Nanobody mutations against a Pedobacter sorting domain protein

A valine followed by two glycines marks the site, in a loop that joins two strands of the target, a secretion system C-terminal sorting domain-containing protein from an unclassified Pedobacter. The sequence used may be just one domain of that protein, and the binder is a 119-residue nanobody. All structures and binding changes here are computed predictions, not experimental observations.

Target sequence: MATANKNLITTQSELGTDGLITERGIKAYPNPLKETLNVSWGSPDKIFLKSLDVYSVGGNRVFSMSYKPDERQATITFQQLPPGTYLLVGRYSDSKTETIKLIKY

Starting nanobody: QVQLQESGGGLVQSGGSLRLSCAASRNISSFNSMGWYRQAPGNQRELVASIFERDIRFYVDSVKGRFTISRDIAENTVYLQMNSLNPEDTAVYYCKGVRQRGSDPYNYWGKGTQVTVSS

This is the structural model for those sequences.
Amino acid sequence: MATANKNLITTQSELGTDGLITERGIKAYPNPLKETLNVSWGSPDKIFLKSLDVYSVGGNRVFSMSYKPDERQATITFQQLPPGTYLLVGRYSDSKTETIKLIKY
Amino acid sequence: QVQLQESGGGLVQSGGSLRLSCAASRNISSFNSMGWYRQAPGNQRELVASIFERDIRFYVDSVKGRFTISRDIAENTVYLQMNSLNPEDTAVYYCKGVRQRGSDPYNYWGKGTQVTVSS
């Protein structure tokens, strides 16, 4: 089962004037991963990441977590999950999604 | 009890197309995911494509750009459109459904439909 730890980013650069925070984009690392995945995302003005789900490619949902508008990162632990390909799916408050292919060894 | 029934297999020439159907005895929106697997003689059954909630799709590299998985909730049916077929696509194709109550997945399989691609 995968688990998550939530961390809030409170620095000005995460909300900042450089434009990076106004652009959605999920980053997940390391990929390939062994046991722990670090996930961070941007949140455009008035749009935030509502959830992260992880699926095995065979169809099982192995992780699901909801996030608050001020959250920008999470840690997901892939303890006791088999090596293989997984899909990380982020869903935003405007119903748009991002999908990242994950490789666990 | 959930039942899955594949159809649409057959013999086709290389470069041709087939559309497989998988009819479910239960509303397919109750599945967390559905997918297609294939098994050639002497090989292990391998994933071909999956479709998840909100129509998120995954394809193995060997079929990307040639195969399309889709579903029609009103018809309780999942489809696999197979284009640009080649002899390596010859296999029995199986439909799979996954229902997940909490963390406990239940896997359902159809009986398979033969696809044969001649040169």

Residues are numbered sequentially along each chain, not by an antibody scheme. In the starting model, the nanobody's S50, K96 and S33 hydrogen-bond to the backbone of target V57, G58 and G59, respectively. F52, I56 and F58 of CDR2 cover a patch formed by target Y55, V57, L87 and V89, while CDR3 runs past target N60 and R61.

The first mutant, S103→Y, has much higher predicted affinity than the start. The serine in CDR3 touches only target M1, whereas the tyrosine lies along target R61, V62 and F63 and hydrogen-bonds to the backbone of S64. Its ring and hydroxyl appear to extend the interface onto this strand, and the mutant becomes the running best.

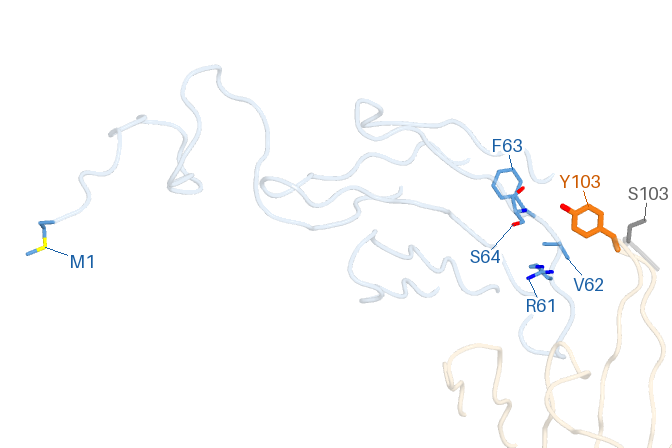
S103→Y, with the old side chain in gray, the new one in orange, and target M1 and R61 to S64 in blue. These views use one predicted model apiece and draw its polar contacts as dashes; only those that persist from model to model count as bonds in the text.

Adding R54→S raises predicted affinity. The arginine in CDR2 sits against target R91, putting two positive charges together, and serine replaces that likely repulsion with a hydrogen bond. Next door, the binder's E53 picks up a hydrogen bond to target Y55, though it also comes near the like-charged target D53. The running best now carries S103→Y/R54→S.

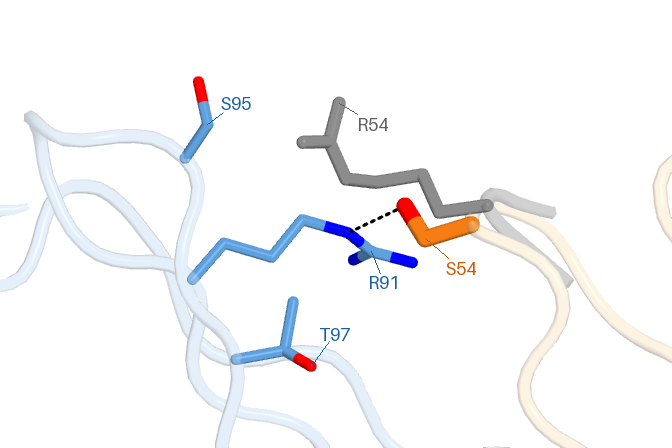
R54→S beside target R91, S95 and T97.

With Q100→W, predicted affinity is much lower. The CDR3 glutamine rests on target N60 and R61 and hydrogen-bonds to the R61 backbone. The mutant cannot be placed reliably on the target, so poor accommodation of the large ring in these surroundings is only a possible explanation.

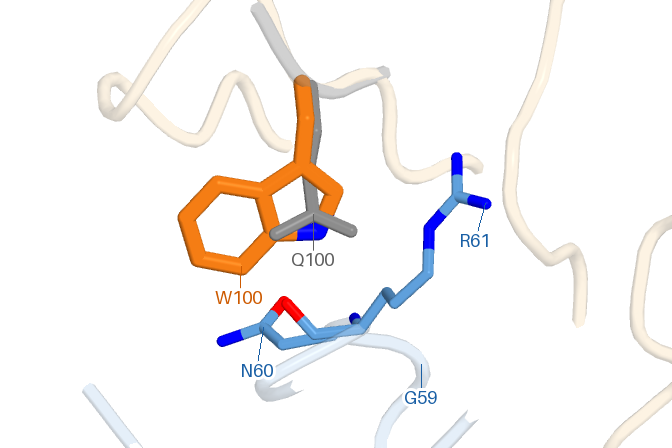
Q100→W, laid onto the earlier design's pose, with target G59, N60 and R61.

The mutant S54→R/D104→N/Y106→T has lower predicted affinity than the running best. Arginine again crowds target R91, and the serine's hydrogen bond is gone. CDR3 positions 104 and 106 make no lasting contact before or after, so renewed repulsion is the likeliest cause, although the mutations are not separated here.

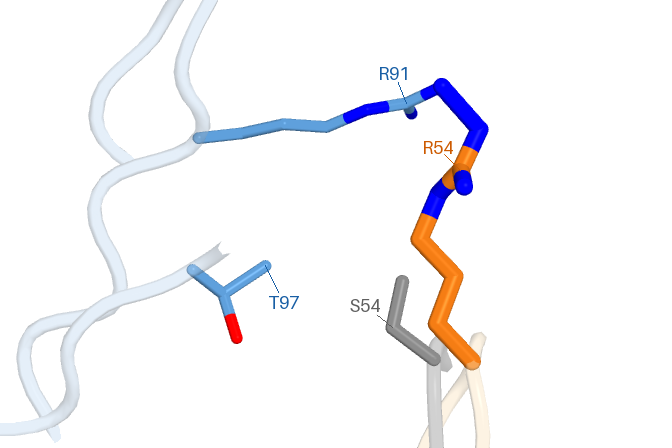
S54→R near target R91 and T97.

F58→R lowers predicted affinity sharply. In the running best, this CDR2 phenylalanine covers target V57, T85 and L87. The mutant has no dependable pose, but a charged group is probably a poor substitute for a ring on this largely nonpolar surface.

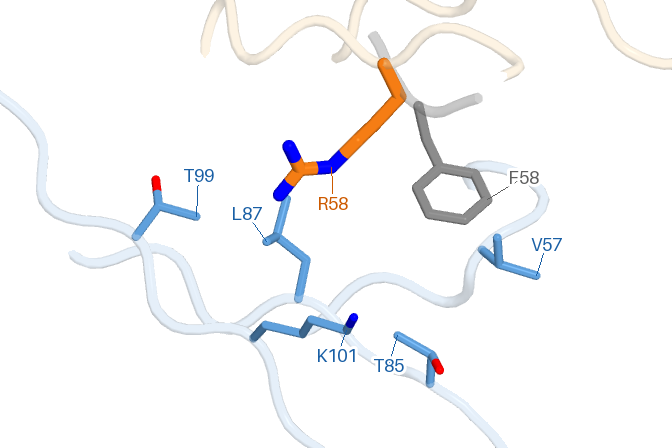
F58→R with target V57, T85, L87, T99 and K101.

Predicted affinity is far lower for I56→D/K96→N/Y103→S. The original residues supply packing against target V89, a hydrogen bond to the target G58 backbone, and the contacts along target R61 to S64. Three parts of the interface change at once and no trustworthy complex emerges, so the loss cannot be apportioned.

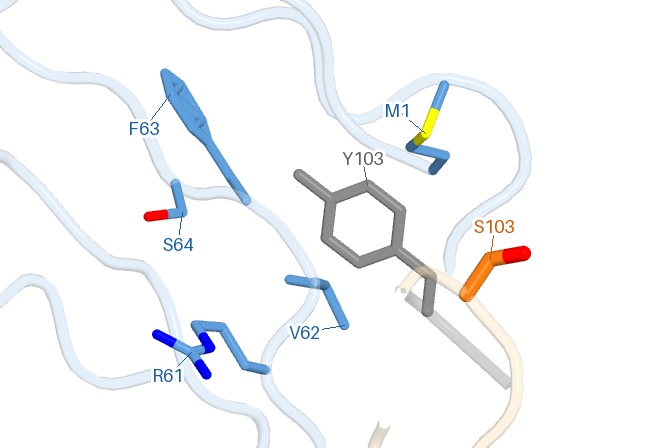
Y103→S, superimposed on the earlier design's pose, with target M1 and R61 to S64.

F58→E gives much lower predicted affinity. The ring over target V57, T85 and L87 is removed, and the binder's placement becomes uncertain. Since both charges fare badly at this position, the patch seems to call for hydrophobic cover.

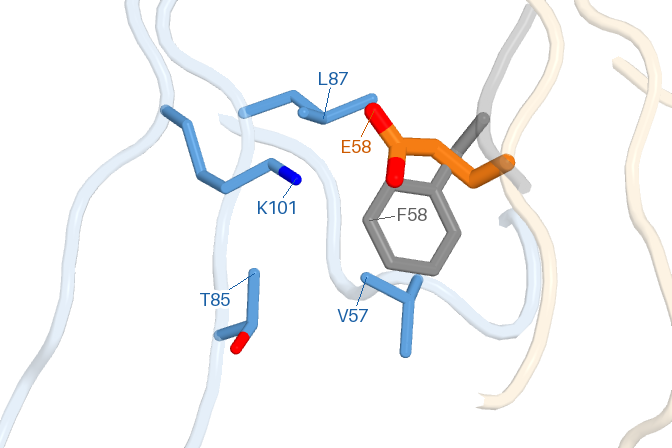
F58→E with target V57, T85, L87 and K101.

For K96→L, predicted affinity falls a long way. The lysine at the base of CDR3 donates a hydrogen bond to the backbone of target G58, which a leucine side chain cannot do. That suggests the bond matters, though the mutant yields no reliable structure to check.

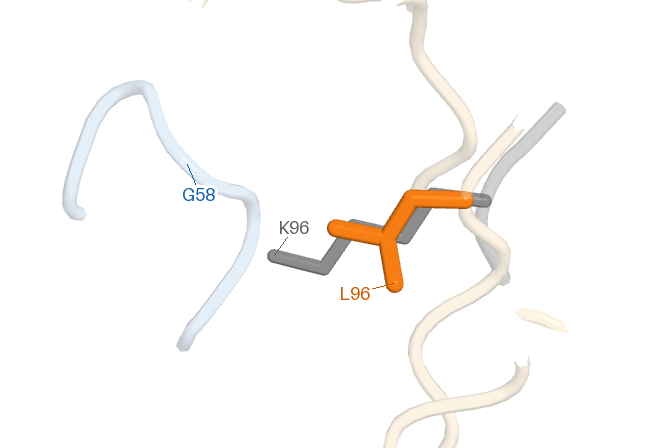
K96→L next to target G58.

N32→E/Y103→I/P105→N comes out much lower in predicted affinity. Beforehand, N32 in CDR1 only grazes target Y55 and R61, Y103 lies along target R61 to S64, and P105 rests on target N60. The mutant's binding mode is unresolved, and none of the three mutations can be singled out.

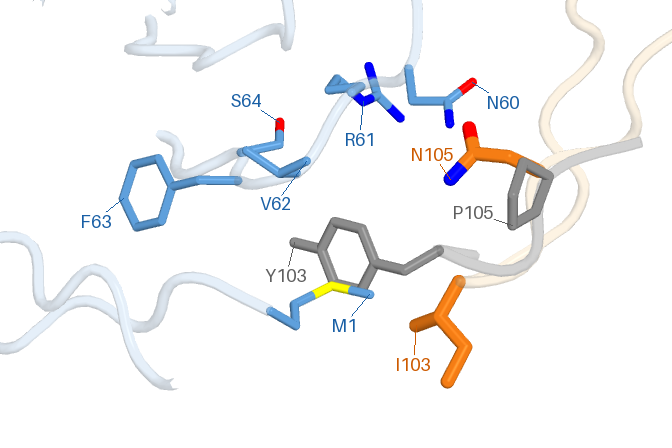
Y103→I/P105→N with target M1 and N60 to S64.

Combining N32→E/I56→F/Q100→K leaves predicted affinity far lower. In a shifted pose, E32 meets target Y55 and forms a salt bridge with R91, while F56 contacts target L87 and K101 instead of V89. The binder's L47 and K96 also gain contacts with target G58 and N60. However, K100 loses the glutamine's hold on target N60 and R61, and the binder's S33 lets go of target G59. The new contacts apparently do not make up for this disturbed grip on the loop.

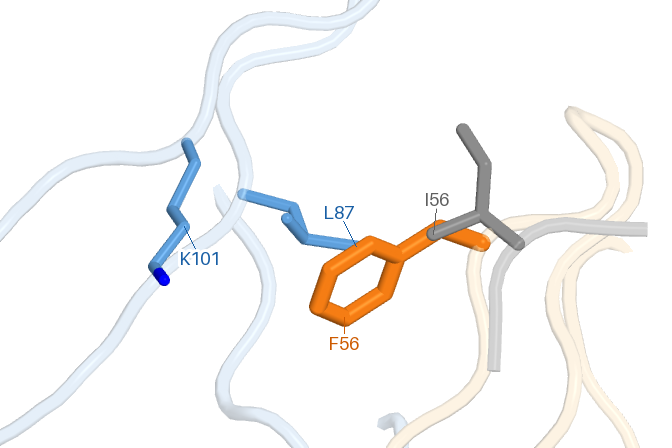
I56→F, with the old binder laid onto the new pose, near target L87 and K101.

F58→L/Q100→G/Y103→W brings a large drop in predicted affinity. It replaces the binder's contacts with the target's V57, T85 and L87 patch, with N60 and R61, and with the strand that follows. With no credible pose, it says little about whether leucine or tryptophan would be tolerated alone.

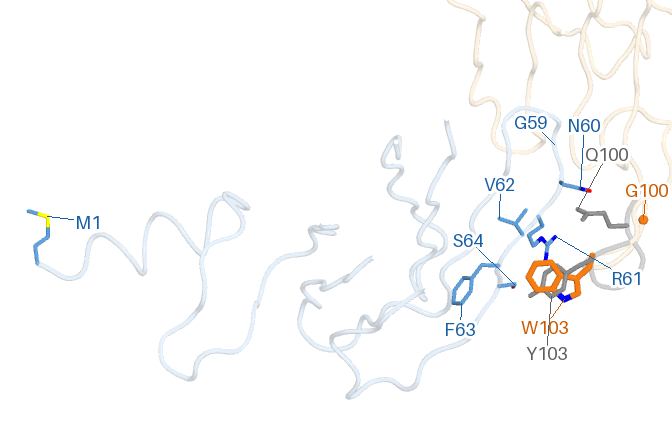
Q100→G/Y103→W with target M1 and G59 to S64.

On its own, Y103→I makes predicted affinity much lower. Isoleucine keeps none of the tyrosine's contacts with target R61 to S64, and the binder's E53 and S54 lose their hydrogen bonds to target Y55 and R91. Hydrophobicity alone seems insufficient here, perhaps because a short, branched side chain lacks both the reach and the hydroxyl.

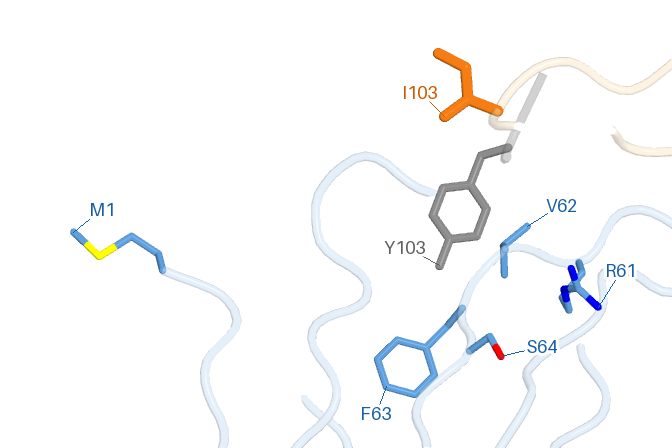
Y103→I beside target M1 and R61 to S64.

Predicted affinity drops steeply with I56→S. The serine still touches target V89 and adds a hydrogen bond to T99, but the binder's E53 and S54 lose their links to target R91, and Y103 loses touch with target R61. The isoleucine's nonpolar bulk may help seat CDR2 in a way that the new hydrogen bond cannot.

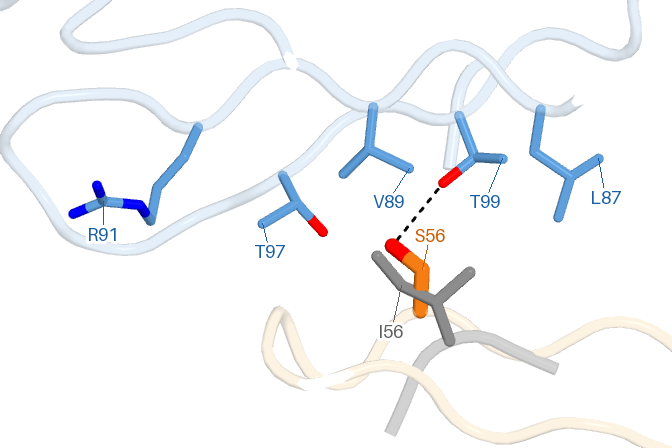
I56→S among target L87, V89, R91, T97 and T99.

The mutant S50→T/K96→S/Y103→K has far lower predicted affinity. Threonine preserves the hydrogen bond to the target V57 backbone, but S96 no longer reaches target G58, and K103 touches target M1 instead of the strand. The binder's F52 also loses contact with target V57, and E53 with target Y55. The losses at 96 and 103 agree with the single mutants there, though the effect of T50 remains unknown.

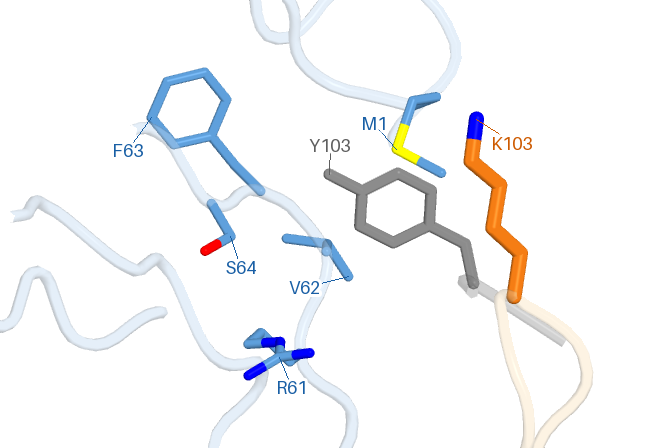
Y103→K with target M1 and R61 to S64.

With Y103→H, predicted affinity is far below that of the running best. Histidine finds no stable contact with the target, and the binder's Q100 comes away from target N60. A smaller aromatic ring apparently cannot reproduce the tyrosine's packing or its reach to the target S64 backbone.

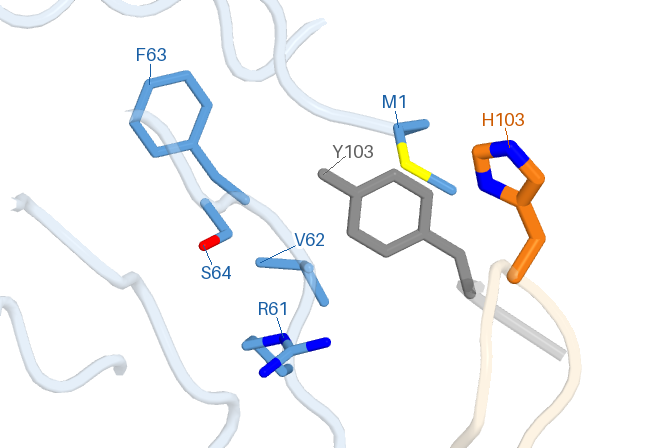
Y103→H near target M1 and R61 to S64.

E53→P/Q100→W/D104→N makes predicted affinity much higher. The binder's E53 has salt bridges with target R61 and R91 and a hydrogen bond to Y55, but lies near the negative target D53. Proline trades all of these for a hydrogen bond from its own backbone to target R91. W100 keeps the packing against target N60 and R61, adds Y55, and hydrogen-bonds to the backbone of G59 in place of R61. Binder position 104 still makes no lasting contact, and Y103 gives up target R61.

Because Q100→W alone is strongly unfavorable, the tryptophan seems to depend on its companions. One plausible reading is that removing the glutamate frees room around target Y55 and R61 for the ring, but no mutant isolates this. All three mutations join the running best.

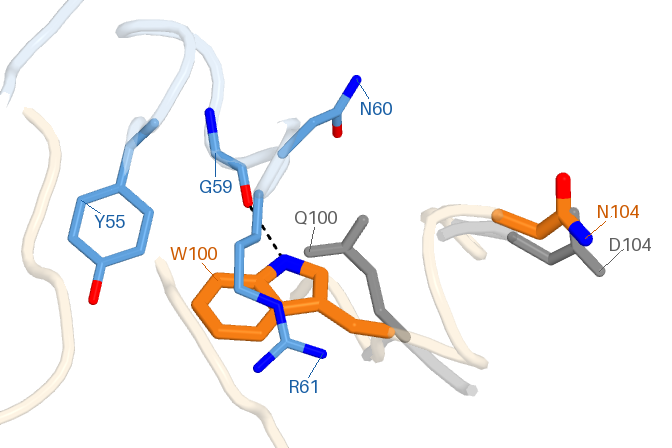
Q100→W/D104→N with target Y55, G59, N60 and R61.

Against that design, S33→T/F52→Y/P53→G is much lower in predicted affinity. Before the change, S33 hydrogen-bonds to the target G59 backbone, F52 nestles among target Y55, V57, G59 and L87, and the P53 backbone bonds to target R91. Added bulk could crowd the target loop, and glycine could loosen CDR2, but the mutant gives no dependable pose to distinguish these ideas.

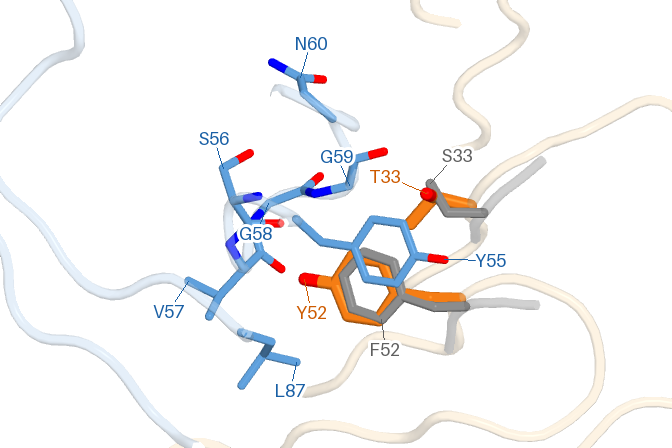
S33→T/F52→Y, laid onto the earlier design's pose, with target Y55 to N60 and L87.

The best design overall carries E53→P/R54→S/Q100→W/S103→Y/D104→N. Its predicted affinity is much higher than that of the start, and its interface is modelled with confidence.

Final nanobody: QVQLQESGGGLVQSGGSLRLSCAASRNISSFNSMGWYRQAPGNQRELVASIFPSDIRFYVDSVKGRFTISRDIAENTVYLQMNSLNPEDTAVYYCKGVRWRGYNPYNYWGKGTQVTVSS

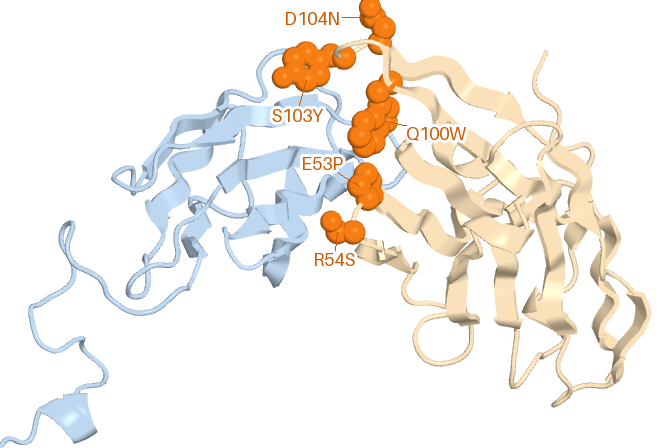
The whole final complex, with the target in pale blue, the binder in pale orange, and side chains that differ from the start as orange spheres.

The predictions favor a binder that grips the backbone of the target's V57 to G59 loop with polar side chains, here S33, S50, K96 and framework Y37. Around these they favor hydrophobic cover: L47, F52, I56 and F58 over the target's V57, L87 and V89 patch, with V98 and P105 against the loop. Of these binder residues, only I56, F58 and K96 are tested singly. Tyrosine is the preferred residue at binder position 103, where it lies on target V62 and F63 and bonds to the S64 backbone. A small polar residue at 54 suits target R91, and tryptophan at 100 is favored when it comes with P53 and N104.

The predictions argue against a positive charge beside target R91, either charge at binder position 58, a small polar residue at 56, and replacements at 96 or 103 that give up hydrogen bonds to the target backbone.